# Fitting a nanobody to the S1 domain of ribonuclease R

The site posed a problem of mixed chemistry: exposed aromatic and aliphatic side chains lay among charged and polar ones, on a set of strands and their adjoining loops. A binder had to cover the greasy part without stranding the polar groups around it. The target was the S1 motif domain of ribonuclease R from Mycoplasma pneumoniae, and the binder was a nanobody. All structures and changes in binding described here were computed, not measured.

Target sequence: GQTFHGFISAITSFGIFMRMDENNFDGLIKITSIPEDFFVFEKDRMVLRGKRTNKVFRIGDRLTAKLTEIDTVQKRAILTLV

Starting nanobody: DVQLVESGGGLVQPGGSLRLSCAASESTFSRSPMAWYRQGPGEQRELVAVILSSGFAFYADSVKGRFTISRDNAKNMVYLLMSNLRPEDTAVYYCNRLQQGPWGQGTQVTVSS

Here is the predicted structure of the unmutated complex.
């Protein structure tokens, strides 16, 4: 449940990779976990676009997210937007 | 000026294994997140696996538990170990940076009895 701040380091069909300022690691925000819209990955533009709101996530955007899953053996971190 | 060279593909029976290799130029690699993509017949190229500079790895659901991505930063190499291969894994496999640069030639993997 800890909250982290950072920026989008990559946008993919898996979702958003966020580089966290606090620890300099990346975590994944799954595309299906982003609330209040249906986001589509636009490969040619490297953005996620919300179909209802037209909100756009771009590389370099600042985000705040909660850590919802960590696997220290496989070195994975799953985040959820706040 | 070739920046990515994929190799290790071939013909294999269902259930078999292959290990793909990707030799990347230093400028392409740059300790960046790297990825494997694949493109099957008549399909769009799809992301298969990601490995971050930290060594963290993420996989498409269709290959989770069967494929393993790894990297050797000293040699600028990325690998994809594929096991328990299925006919639907048949594709040309490409490596690239996660934020995609120029594509290499790819390496063909064919899973067929």

Numbering runs sequentially along each chain and follows no antibody scheme. In the starting model, the binder's framework residues L47 and A60 and CDR2 residues V50, L52 and F58 together covered target T12, F14, F17, D26 and L28. Binder F56 rested on target K75 and R76. In CDR3, L98 lay against target A10, T12 and F17, and Q99 hydrogen-bonded to the backbone of target S9.

Every mutation was made in the binder, and each design was compared with the baseline, the best design up to that point.

## 1. S54D

Grafting S54D onto the baseline was predicted to loosen its grip on the target severely. S54, in CDR2, had made no steady target contact, and the aspartate variant could not be placed with confidence. A carboxylate may have been costly to accommodate near target F25 and the acidic D26, but no reliable structure confirmed this. The starting design remained the baseline.

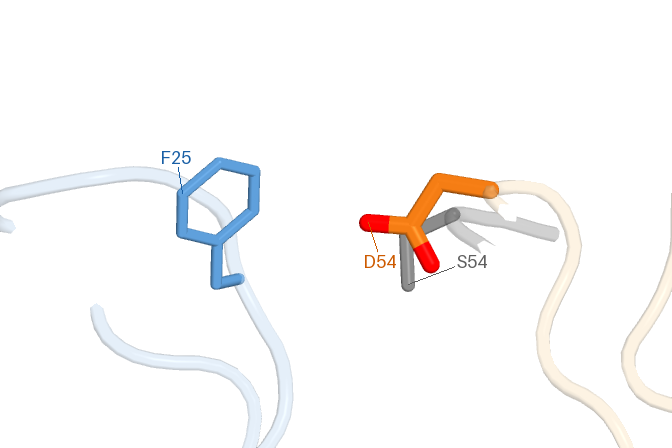
Binder S54D near target F25, overlaid on the baseline pose, with the old side chain gray, the new one orange and target residues blue. In every panel, a dashed line is a polar contact in that particular model; some don't hold up in repeat predictions, and the text doesn't count them.

## 2. S54D and F56S

Together, S54D and F56S hurt predicted binding badly. The serine removed the CDR2 ring that had rested on target K75 and R76, and no dependable binding mode emerged. Since S54D had been very damaging alone, this said little about position 56 beyond showing that serine offered no rescue. Neither mutation was kept.

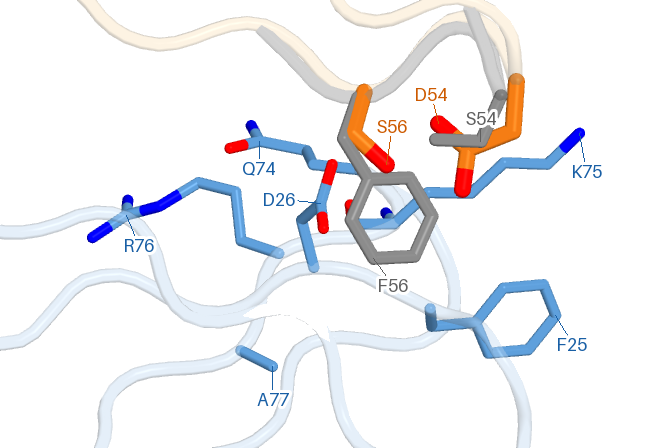
Binder F56S and S54D, overlaid on the baseline pose, with target F25, D26 and Q74 to A77.

## 3. L98F

With L98F, the nanobody was expected to bind far more loosely. The CDR3 leucine had fitted against target A10, T12 and F17, whereas the phenylalanine variant had no well-defined position on the target. Both residues are hydrophobic, so the larger, flat ring may simply have been the wrong shape. Leucine stayed.

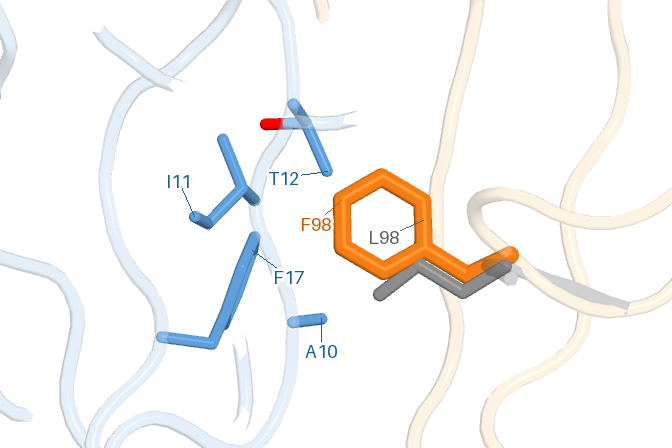
Binder L98F, overlaid on the baseline pose, beside target A10, I11, T12 and F17.

## 4. F56L and L98T

The F56L and L98T pair seemed to hurt greatly in the prediction. It shrank both the side chain on target K75 and R76 and the one on target A10, T12 and F17, also making the latter more polar. The modelled complex was too uncertain to interpret, and the loss could not be assigned to either mutation. Both were dropped.

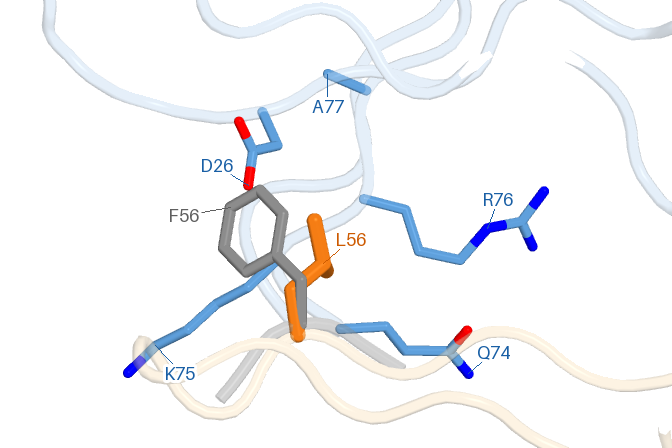
Binder F56L, overlaid on the baseline pose, with target D26 and Q74 to A77.

## 5. L98M

Adding L98M to the baseline loosened its computed grip, though less drastically than phenylalanine had. Methionine is close to leucine in size but unbranched and more flexible, and this variant also lacked a trustworthy pose. The patch at target A10, T12 and F17 perhaps preferred leucine's compact, branched shape. The baseline was unchanged.

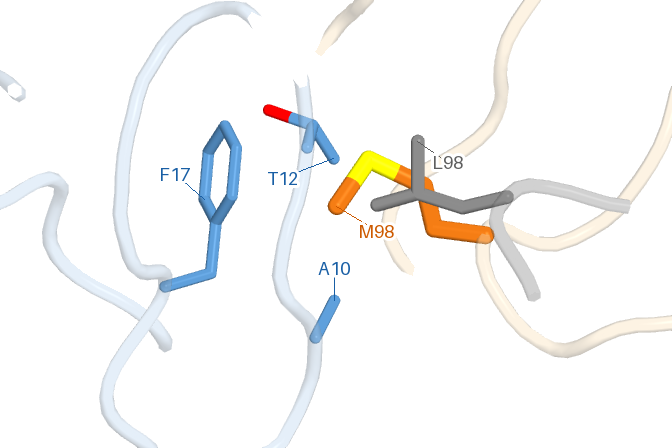
Binder L98M beside target A10, T12 and F17.

## 6. P33F

The P33F mutation helped predicted binding. The CDR1 proline had made no steady contact, while phenylalanine reached target S9, A10 and F17. In exchange, binder L98 lost its contact with target A10, and binder Q99 lost its hydrogen bond to the S9 backbone. Covering more of the nonpolar surface around F17 apparently outweighed those losses. This design became the baseline.

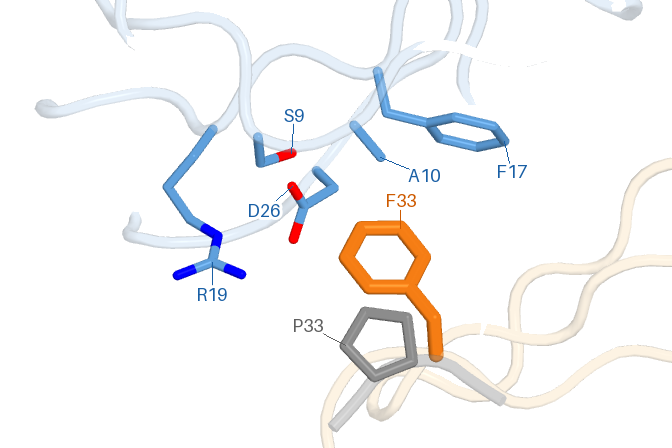
Binder P33F among target S9, A10, F17, R19 and D26.

## 7. F33Y

Carrying F33Y, the nanobody was predicted to bind more loosely than the baseline. Tyrosine still touched target S9 and A10 and added hydrogen bonds to S9 and R19, but it no longer lay against F17. Satisfying the hydroxyl may have drawn the ring away from its aromatic partner, and exposed hydrogen bonds often gain little because they replace bonds to water. F33 was retained.

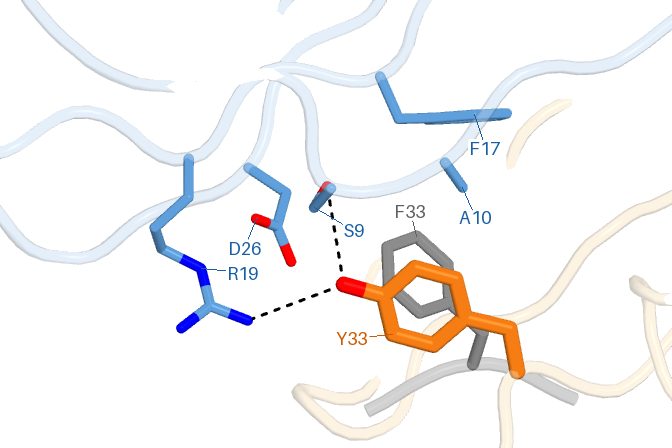
Binder F33Y with target S9, A10, F17, R19 and D26.

## 8. F33V and Q99E

In the calculation, F33V with Q99E appeared to do serious harm. Valine replaced the ring on target S9, A10 and F17 with a much shorter side chain, while glutamate put a charge at a CDR3 position that no longer made steady contact. No convincing complex resulted. Lost reach at position 33 was a plausible cause, but the charge could also have contributed. Neither was carried forward.

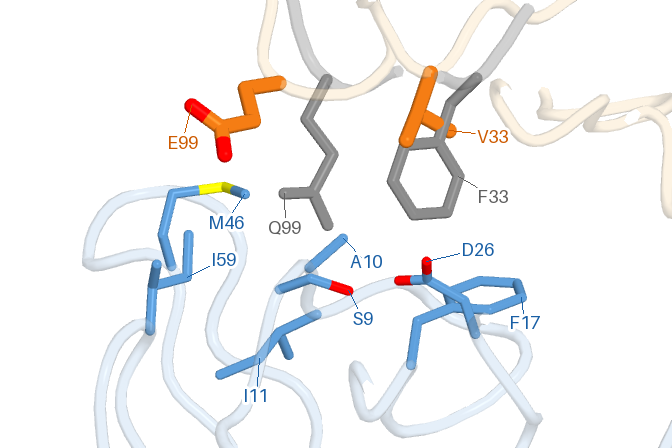
Binder F33V and Q99E with target S9, A10, I11, F17, D26, M46 and I59.

## 9. G55W

Introducing G55W weakened the modelled grip sharply. Like the CDR2 glycine before it, tryptophan only grazed target K75. Elsewhere, binder F58 gained contact with target R76, and binder K64 traded one like-charged neighbour, target K30, for another, R76. These shifts did not readily explain so large a loss; the loop may have needed glycine's backbone freedom. G55 stayed.

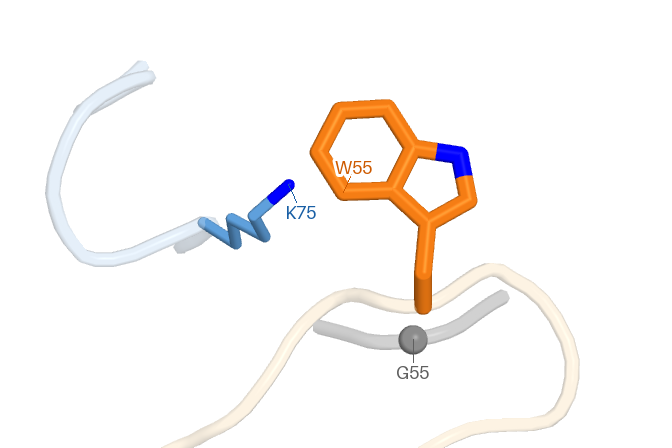
Binder G55W near target K75.

## 10. F56H and A57R

The combination of F56H and A57R was computed to hurt binding heavily. In this baseline, F56 lay along target K75, R76 and A77, and A57 brushed K75 and R76. The variant could not be reliably positioned. An arginine beside those basic residues could have been repelled, although its effect was not separated from that of the histidine. Both were discarded.

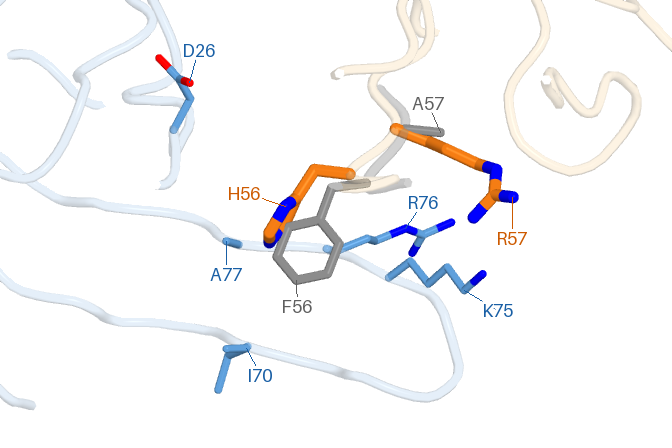
Binder F56H and A57R, overlaid on the baseline pose, with target D26, I70, K75, R76 and A77.

## 11. F33L and F56L

With F33L and F56L, the nanobody was expected to bind much more loosely. L33 touched only target D26, giving up S9, A10 and F17, while L56 kept K75 and R76 but lost A77. Binder L98 regained target A10, binder F58 shifted from target I78 to R76, and binder K64 again came close to R76 in place of K30. The loss of ring contact with F17 echoed design 7, but neither mutation was isolated. The baseline stood.

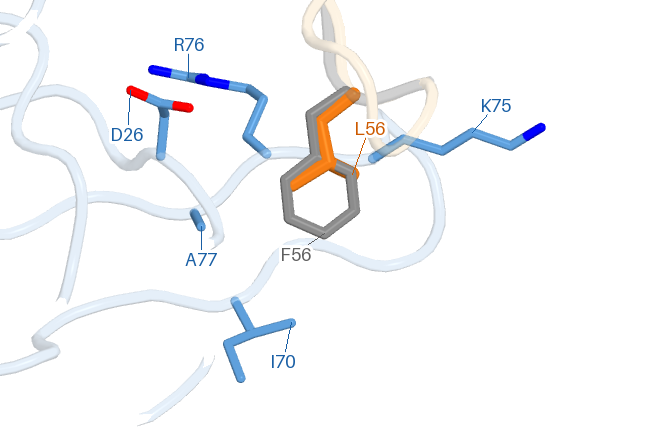
Binder F56L with target D26, I70, K75, R76 and A77.

## 12. S32N and F56G

S32N together with F56G seemed to help, according to the prediction. In CDR1, asparagine only skimmed target R19, as serine had. Glycine gave up the packing on target K75, R76 and A77 and merely brushed Q74 and K75, while binder F58 moved from target I78 to R76.

The contacts offered no clear reason for the gain. Glycine may have let CDR2 settle differently, but the credit belonged to the pair. The ring at position 56 was evidently dispensable in this setting, and both mutations entered the baseline.

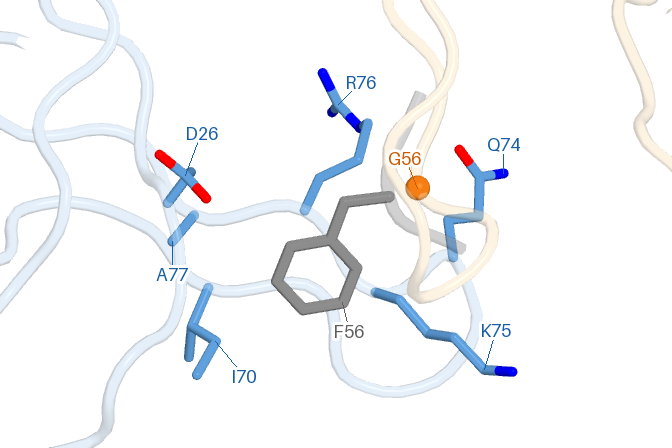
Binder F56G with target D26, I70 and Q74 to A77.

## 13. A57T and F58Y

Grafting A57T and F58Y onto the baseline improved its predicted grip. A57 had only lightly touched target Q74 and R76. T57 paired backbone to backbone with Q74, hydrogen-bonded to that residue in a further way, and used its own backbone to bond to R76. Y58 preserved the packing on target F14, F17, L28 and R76 and added a hydrogen bond to the A77 backbone. Binder L98 lost contact with target F17.

Unlike the tyrosine in design 7, this one gained a polar partner without surrendering its packing. That may have contributed, although the mutations were not tested separately. Both were carried forward.

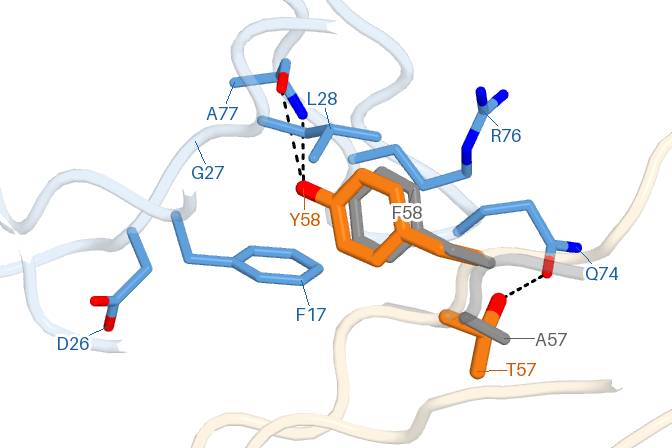
Binder F58Y and A57T with target F17, D26, G27, L28, Q74, R76 and A77.

## 14. F33I

The F33I mutation hurt computed binding severely. F33 by now lay against target A10, F17 and D26, and isoleucine kept only D26. Binder L98 recovered target A10 and F17, and binder Q99 re-formed its bond to the S9 backbone, yet these did not compensate. As a single mutation, it suggested that position 33 needed the reach and flat face of a ring as well as hydrophobicity. F33 remained.

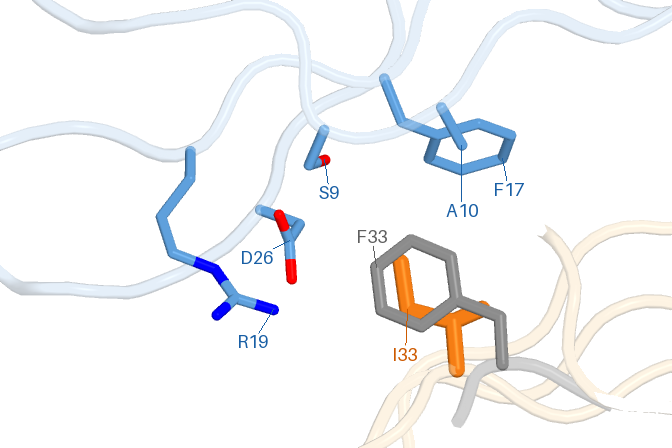
Binder F33I with target S9, A10, F17, R19 and D26.

## 15. G55P and Y58V

Bearing G55P and Y58V, the nanobody was predicted to bind far more weakly, and its placement became uncertain. Proline constrained the backbone where glycine had just brushed target Q74 and K75. Valine removed the ring that spanned target F14, F17, L28 and R76, along with the hydroxyl available to A77. Either could have caused the loss, and neither was kept.

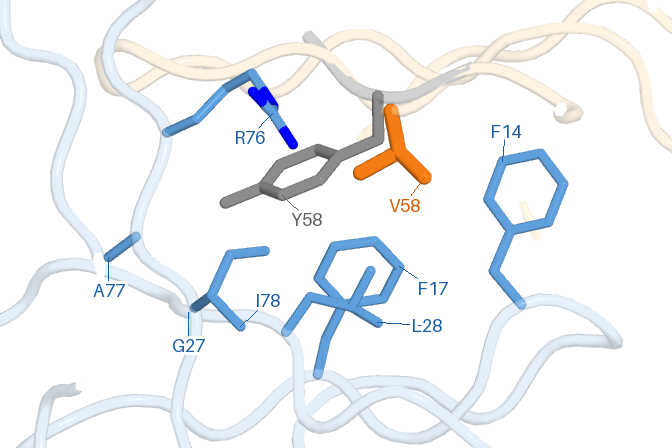
Binder Y58V, overlaid on the baseline pose, with target F14, F17, G27, L28, R76, A77 and I78.

## 16. L52M and Y59V

The L52M and Y59V pair appeared to hurt modelled binding. Both CDR2 positions kept their contacts: M52 lay on target F17 and D26, and V59 grazed F14. Elsewhere, binder F33 left target F17 and touched S9, binder T57 lost a hydrogen bond to Q74, and binder Y58 gained one to the D26 backbone. The cost may therefore have come from disturbing neighbouring residues, with no way to tell which mutation was responsible. The baseline was retained.

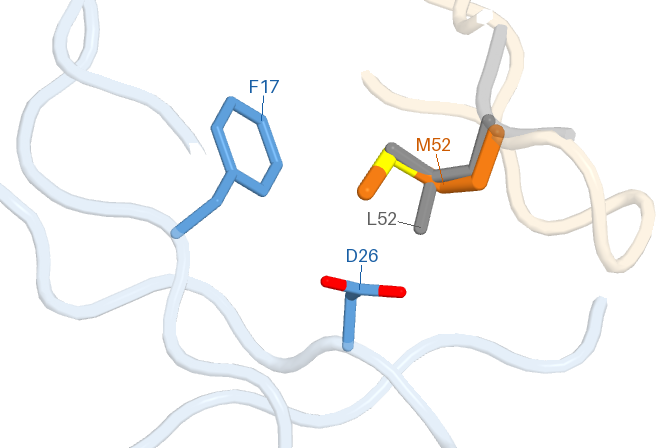
Binder L52M against target F17 and D26.

## The resulting nanobody

The best design overall was design 13, carrying S32N, P33F, F56G, A57T and F58Y. It was predicted to bind far better than the starting nanobody, with moderate confidence in the modelled interface.

Final sequence: DVQLVESGGGLVQPGGSLRLSCAASESTFSRNFMAWYRQGPGEQRELVAVILSSGGTYYADSVKGRFTISRDNAKNMVYLLMSNLRPEDTAVYYCNRLQQGPWGQGTQVTVSS

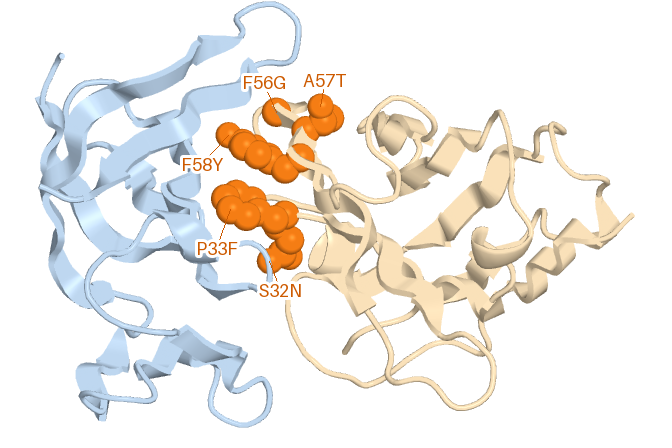
The whole final complex, with the target pale blue, the binder pale orange and the side chains that differ from the start as orange spheres.

## What this target wanted from a binder

The predictions favored broad nonpolar coverage of target F14 and F17. Binder F33, V50, L52 and Y58 surrounded F17, while L47, V50, Y58 and A60 covered F14. At the margins, binder S54 met target F25, L98 met T12, and Q100 met K43.

The clearest preference was for phenylalanine at binder position 33, where tyrosine and isoleucine each lost contact with F17 and fared worse. At position 98, leucine was favored over phenylalanine and methionine in the starting background. Along target Q74 to A77, the models favored small residues at binder positions 55 and 56, followed by threonine and tyrosine at 57 and 58 making hydrogen bonds, several involving backbone atoms. The support for G56, T57 and Y58 came only from paired mutations.

The predictions argued against aspartate at binder position 54, tryptophan at 55 and, less certainly, arginine at 57 or a small side chain at 58. Added hydrogen bonds accompanied better predicted binding when the aromatic packing on target F17 survived, and did not make up for losing it.